Client: A histidine sits in a loop of my target, among leucines from nearby loops and helices. The protein is the hydrogenase expression/formation protein HupD from Rhodospirillales.

Target: MSILVLGLGNILLMDEGVGVRAMEAFDAAWSVPDHVSVVDGGTCGMDMLDLIASHKHLIAVDAVKTGAPPASLTVLRGDEVPAYFKGKLSPHQLGLSDLLASLRLQDEAPASVTVVGCVPMALGTGLMMSPEIEAVIPRMVTMIVEELARLGVIATPRN

Starting minibinder: PTKEELDAEFEAFHNQFWRDLNQAFADFKATSDKATKEDIKREIRELFANYFKVEQEYYLAKLAA

Predicted starting complex, target first:
Amino acid sequence: MSILVLGLGNILLMDEGVGVRAMEAFDAAWSVPDHVSVVDGGTCGMDMLDLIASHKHLIAVDAVKTGAPPASLTVLRGDEVPAYFKGKLSPHQLGLSDLLASLRLQDEAPASVTVVGCVPMALGTGLMMSPEIEAVIPRMVTMIVEELARLGVIATPRN
Amino acid sequence: PTKEELDAEFEAFHNQFWRDLNQAFADFKATSDKATKEDIKREIRELFANYFKVEQEYYLAKLAA
Repeated sequence: MSILVLGLGNILLMDEGVGVRAMEAFDAAWSVPDHVSVVDGGTCGMDMLDLIASHKHLIAVDAVKTGAPPASLTVLRGDEVPAYFKGKLSPHQLGLSDLLASLRLQDEAPASVTVVGCVPMALGTGLMMSPEIEAVIPRMVTMIVEELARLGVIATPRN
Repeated sequence: PTKEELDAEFEAFHNQFWRDLNQAFADFKATSDKATKEDIKREIRELFANYFKVEQEYYLAKLAA
């Protein structure tokens, strides 16, 4: 049983980096069993498609466009995942839905996909997240812990 | 270059990426040969890897502009 916790987004794009930031905060605070990989999608040395395809379960941590107010948090599973990526956050950006669609065509999609998502507030090129988005990162971390538990994985606090 | 010039250049790259990806998908569907399918999968991985590299360079350039 292989599980990938994948931080998505781009820290050069303000709040679109929230997935990477939440994954980093999770990794700093929690230790996971050997069959769980925690990866920054922006800095991994591995082909992203190969990374995702090599795991049975994906927990993607990302910015999402759900129509809810900025800083809203959600968990999307299975058939819910495509519906919440109807619009792109940026007209020039590939997203998780594009990666998954490509893998599905090649019969390499993961058996399950969960998205731990945050609705961004500030979009554009820049290095700073909105304080409102930064403030919800601790809750995103506990949501990751909870989703691992749903897959039968117990993360352990570091310290 | 200006942010607008960088945007136009990246948009052209983005459009070319989709043309190449769609061609690779069509080639994948058109063949039943396993070795050929594996080669096309590798091509698709390379297309995405190059896209993310160029995308990162684009955002870094915009930040500096």

Consultant: That is His92. The binder's first helix runs from it past target Leu94 to Leu105, while the second reaches from Gln106 to Leu12. All structures and binding verdicts here are computed, not measured. Each round makes substitutions in the template, the best binder so far.

Client: What is the verdict on I44T with Y59K?

Consultant: Predicted to be detrimental. Both are in the second helix. Thr44 keeps isoleucine's contact with target Gln106 and adds a hydrogen bond. Tyr59 lies against target Leu12 and Leu13, but lysine trades Leu12 for Asn10, plausibly covering the leucines less well. Binder Lys41 also loses its salt bridge to target Glu108.

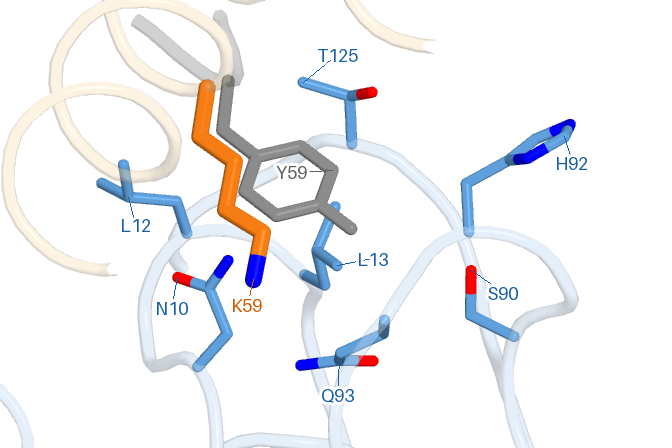
Y59K near target Leu12 and Leu13, with the old side chain gray, the new one orange and target residues blue. Only one of the repeated predictions is pictured each time, with dashes for its possible hydrogen bonds; the description keeps to bonds found in a majority of the models.

Client: Evaluate E55L with L63M: better, worse or equivalent?

Consultant: A far worse binder, by prediction. In the second helix, position 55 only grazes target Gln93 either way, and Met63 meets target Leu12, Thr125 and Leu127 just as leucine does. The contacts leave the drop unexplained.

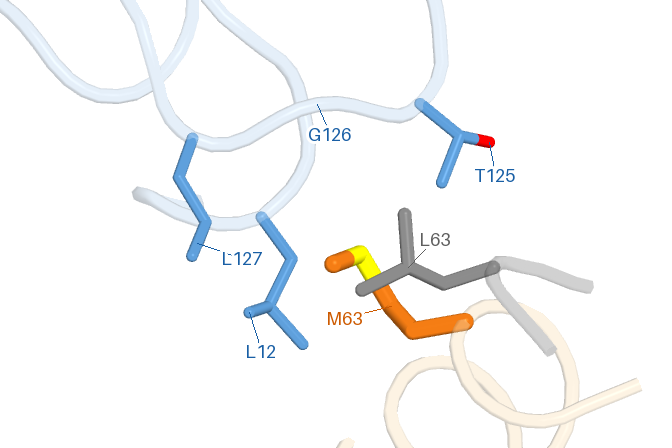
L63M beside target Leu12, Thr125 and Leu127.

Client: Does W18K with Y59E enhance binding?

Consultant: No, it reduces predicted binding. Trp18, in the first helix, rests on target Leu94 and Asp98; lysine forms a salt bridge with Asp98 but leaves Leu94. Glu59 still touches target Leu12 and Leu13. Both swap an aromatic ring for a charge beside leucines, a likely cost.

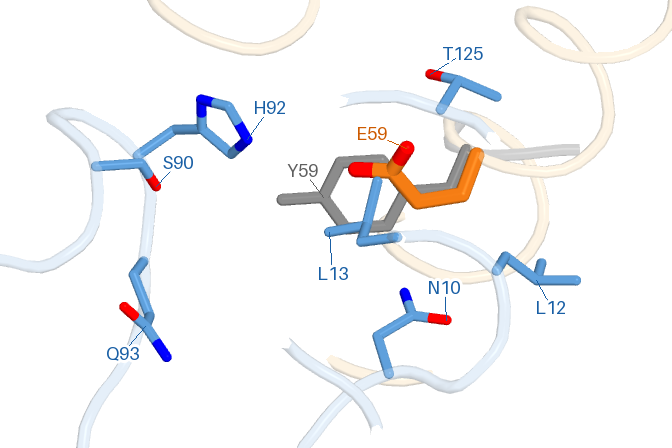
Y59E near target Leu12 and Leu13.

Client: Is I44V with L63H an improvement on the template?

Consultant: No, a large predicted step backward. Valine shortens the side chain facing target Gln106, and histidine brings polarity toward target Leu12 and Leu127. The model cannot place this binder reliably, so its contacts are unknown.

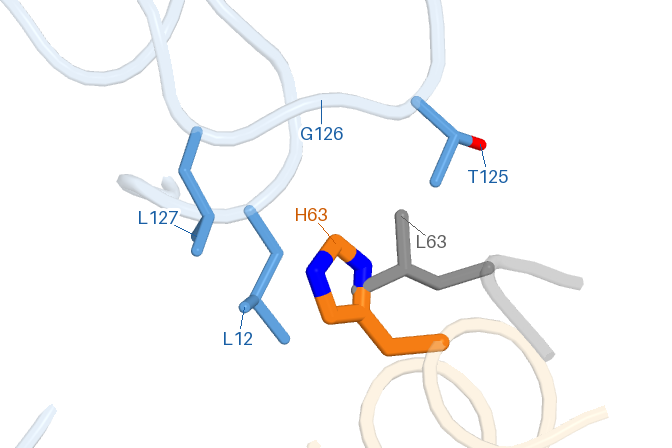
L63H with target Leu12, Thr125 and Leu127.

Client: Does F52V with Q56L lose or gain affinity?

Consultant: It loses much of its predicted affinity. Phe52, midway along the second helix, nestles against target Met48, Leu94 and Leu99, whereas valine makes no lasting contact, probably being too short. Gln56 skims target Asn10 and Leu12, and leucine skims only Leu12.

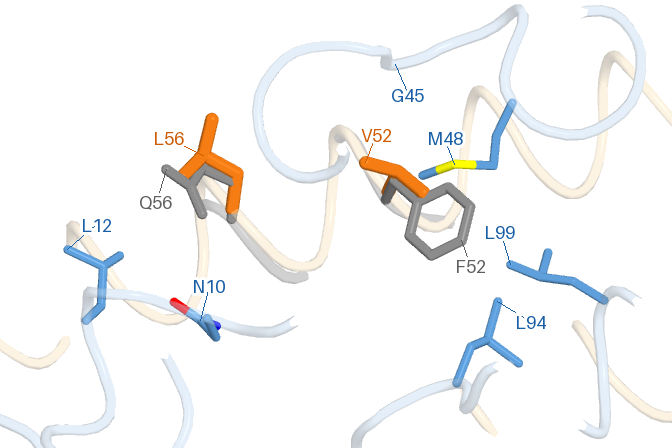
F52V and Q56L with target Asn10, Leu12, Met48, Leu94 and Leu99.

Client: Consider E46N with A49H. Does it raise, lower or preserve binding?

Consultant: It roughly preserves computed binding. Asn46 gives up glutamate's faint touch on target Asp47, while His49 brushes target Gly45, Met46 and Asp47, which alanine does not steadily reach. These second-helix positions seem peripheral.

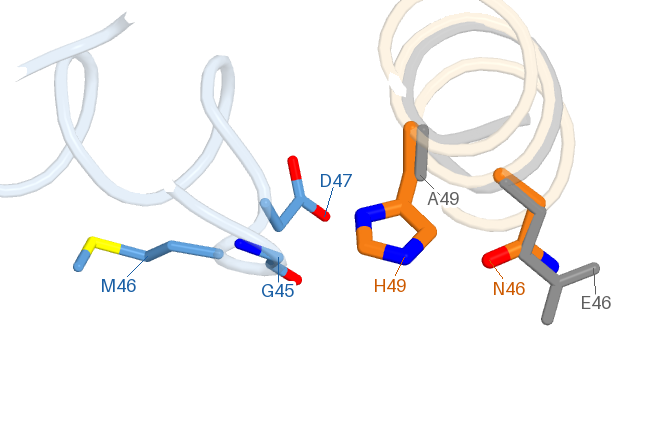
A49H and E46N near target Gly45, Met46 and Asp47.

Client: And the verdict on I44M with E55V?

Consultant: Strongly detrimental in the prediction. Met44 keeps isoleucine's contact with target Gln106, and position 55 shifts its slight touch from target Gln93 to Asn10. That explains little, though valine favors helices less than glutamate does.

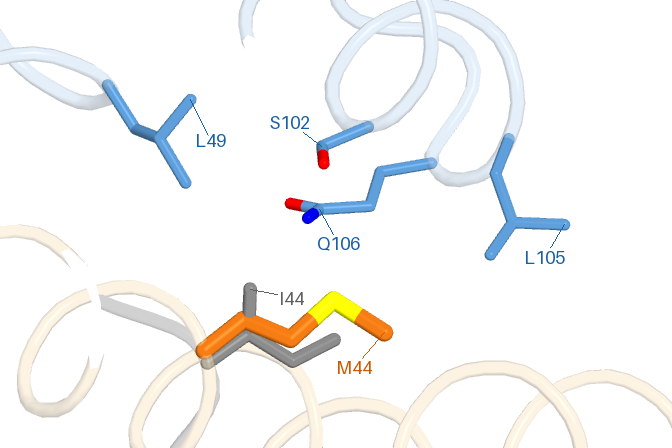
I44M near target Gln106.

Client: How does E55P with L60F compare: better, worse or equivalent?

Consultant: Far worse, as modelled, with no trustworthy placement from which to read contacts. Proline may disrupt the second helix, and phenylalanine adds bulk where Leu60 meets target Leu12.

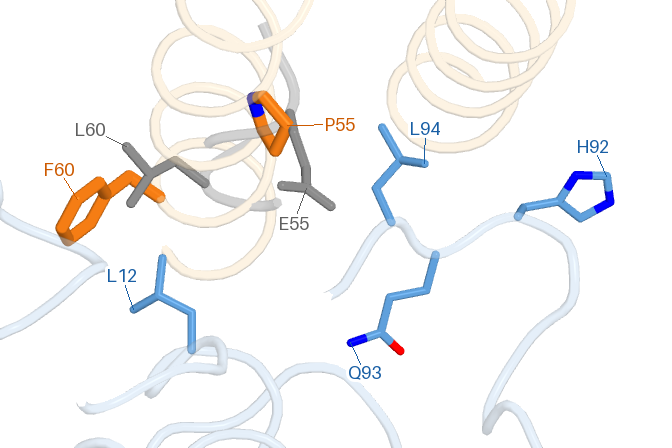
L60F and E55P with target Leu12 and Gln93.

Client: Is binding enhanced by E11P with K62E?

Consultant: No, it is expected to weaken. Glu62, near the second helix's end, packs against and hydrogen-bonds to target Thr125, which lysine only grazes. Pro11 loses glutamate's light touch on target His92 and may distort the first helix, outweighing that new bond.

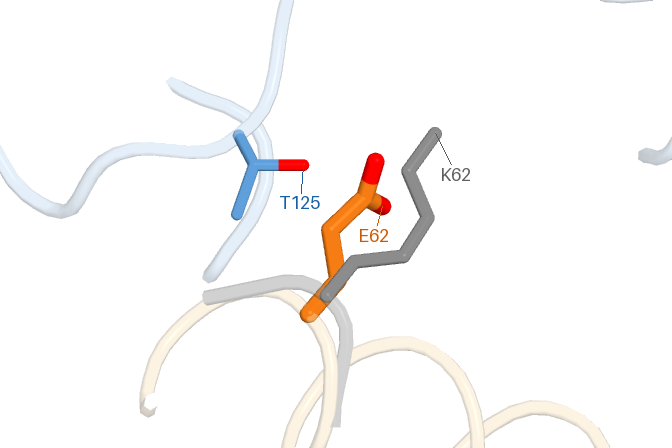
K62E beside target Thr125.

Client: Does F17R with F28L improve on the template?

Consultant: Yes, a predicted improvement, and it becomes the template. In the first helix, Arg17 gives up phenylalanine's contact with target Leu94, and position 28 moves from target Gln106 to Leu105, a natural hydrophobic partner for leucine. Binder His14 gains a hydrogen bond to the backbone of target Pro91 and packs against Gln93 and Leu94. The helix may settle better, but neither substitution can take the credit alone.

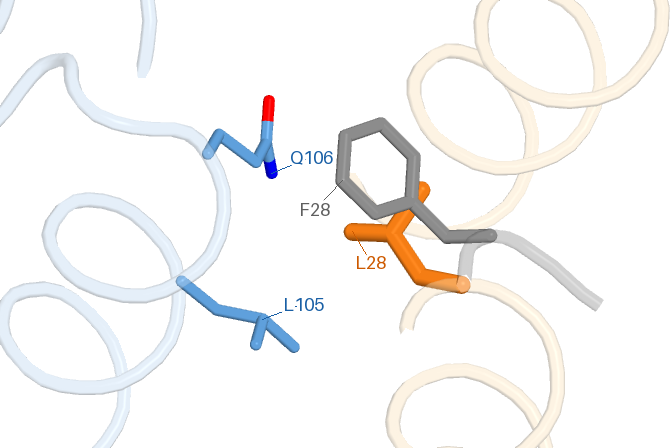
F28L beside target Leu105 and Gln106.

Client: Is affinity lost or gained with F25Y and F48W?

Consultant: Lost, according to the prediction. Tyr25 in the first helix and Trp48 in the second keep their phenylalanines' contacts, and each hydrogen-bonds to target Ser102. However, binder Leu28 and Lys29 leave target Leu105, and binder His14 loses its bond to target Pro91. The larger rings may push the first helix out of position.

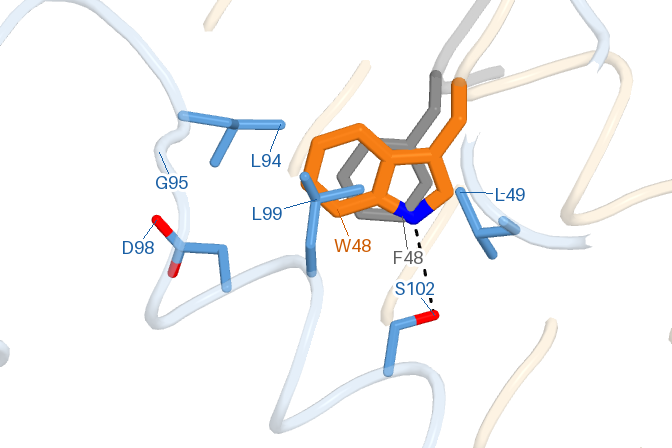
F48W among target Leu49, Leu94, Asp98, Leu99 and Ser102.

Client: Consider N15D with F25H. Is binding raised, lowered or preserved?

Consultant: Raised, in the model, so both join the template. His25 keeps the packing against target Ser102 and Leu105 and hydrogen-bonds to the serine. Tyr25 makes that bond too, so histidine's compactness, or leaving Phe48 alone, may matter. Asp15, also in the first helix, newly brushes target Pro91 and could contribute. Binder Leu63 loses touch with target Leu12.

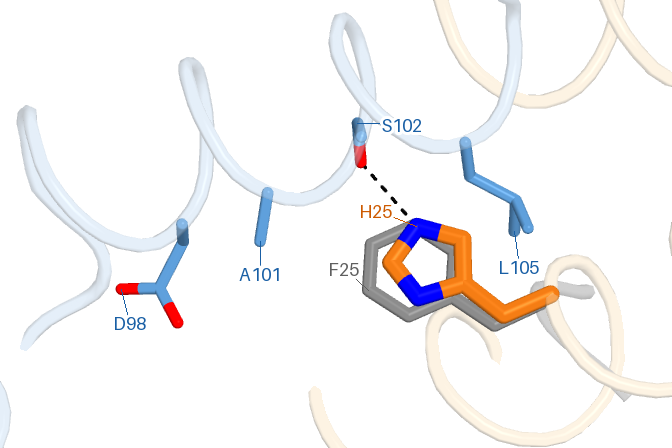
F25H beside target Ser102 and Leu105.

Client: Your verdict on F52M with E55G?

Consultant: Predicted to be very detrimental. Phe52 rests on target Leu99 in this template, but methionine goes to target Gly45 instead. Gly55 loses the faint contact with target Gln93 and may loosen the helix. Further along, binder Gln56 loses its hydrogen bond to target Asn10.

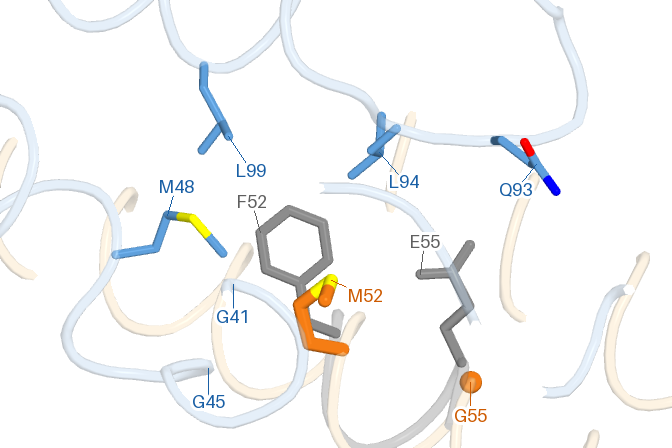
F52M and E55G with target Gly45, Gln93 and Leu99.

Client: Evaluate W18F with L21Y: better, worse or equivalent?

Consultant: A much worse binder, as computed. Position 18 makes only glancing contact with either ring. One helical turn on, Leu21 lies against target Leu94, whereas tyrosine hydrogen-bonds to the backbone of target Asp98 instead. Binder His14 also leaves that leucine, so the new bond probably fails to repay the lost packing.

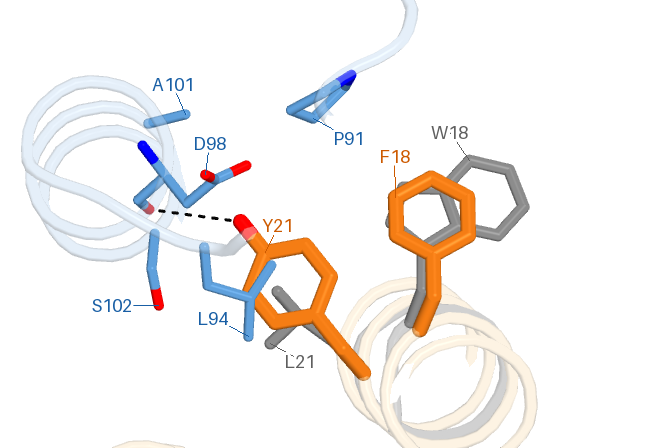
L21Y and W18F near target Pro91, Leu94 and Asp98.

Client: Does H14W with L28Y enhance binding?

Consultant: No, predicted binding falls sharply. Trp14 keeps the backbone bond to target Pro91 but no longer packs against that residue. Tyr28 touches target Gln106 as well as Leu105. In the other helix, binder Tyr51 loses its backbone bond to target Leu94, and Phe52 leaves target Leu99, suggesting that the added bulk shifts the whole binder.

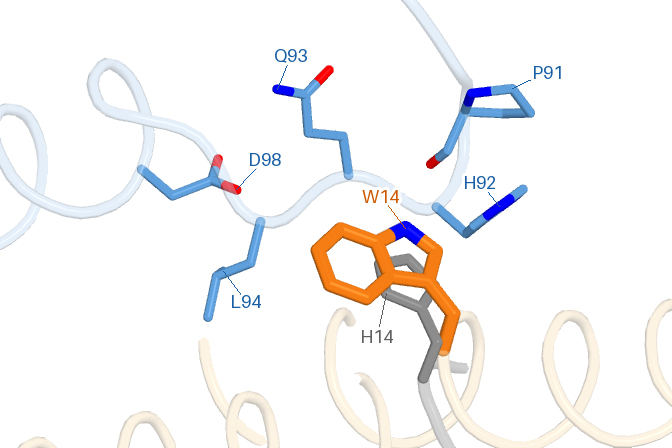
H14W beside target Pro91, His92, Gln93 and Leu94.

Client: Is E11M with H14D an improvement on the template?

Consultant: No, a predicted step backward. Met11 packs against target His92, which glutamate only grazes. Asp14 hydrogen-bonds to His92 but abandons target Pro91, Gln93 and Leu94, apparently too small to span the loop. Binder Gln56 and Tyr59 also lose their hydrogen bonds to target Asn10 and Gln93.

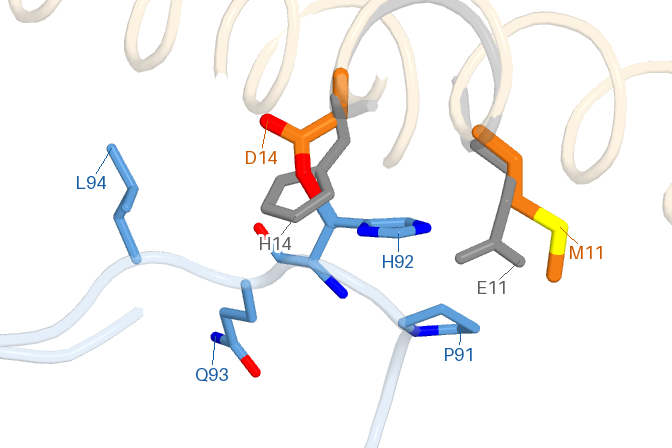
H14D and E11M beside target Pro91, His92, Gln93 and Leu94.

Client: Which design comes out best?

Consultant: The one carrying N15D, F17R, F25H and F28L. It is predicted to bind far better than the starting design, with a confidently modelled interface.

Best design: PTKEELDAEFEAFHDQRWRDLNQAHADLKATSDKATKEDIKREIRELFANYFKVEQEYYLAKLAA

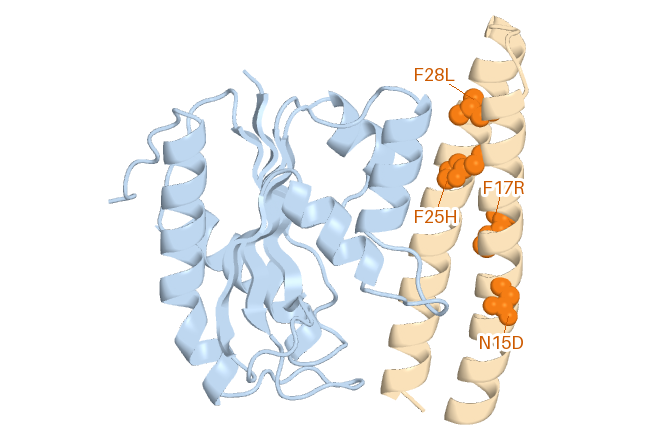
The final complex, with the target pale blue, the binder pale orange and side chains that differ from the start as orange spheres.

Client: So what does this target want from a binder?

Consultant: The predictions favor close hydrophobic packing, edged with hydrogen bonds. In the binder's first helix, that means histidine at 14 for the target loop from Pro91 to Leu94, leucine at 21 for Leu94, a compact hydrogen-bonding ring at 25 for Ser102, and leucine at 28 for Leu105.

In the second helix, they favor phenylalanines at 48 and 52 for the patch around target Leu99, tyrosines at 51 and 59 for target Gln93 and neighboring leucines, and leucines at 60 and 63 for target Leu12 and Leu127. Binder Arg45 forms salt bridges with target Asp50 and Glu108, though no round tests it. Binder positions 46 and 49 appear tolerant.

They disfavor prolines within the helices, charges at binder position 59, bulkier residues at 14, 21, 28 and 48, and giving up the ring at 52. Every pair replacing binder Glu55 fares far worse, despite how little it touches the target. Since substitutions always come in pairs, each single-position preference is an inference, but a new hydrogen bond repeatedly fails to rescue a design that loses packing elsewhere.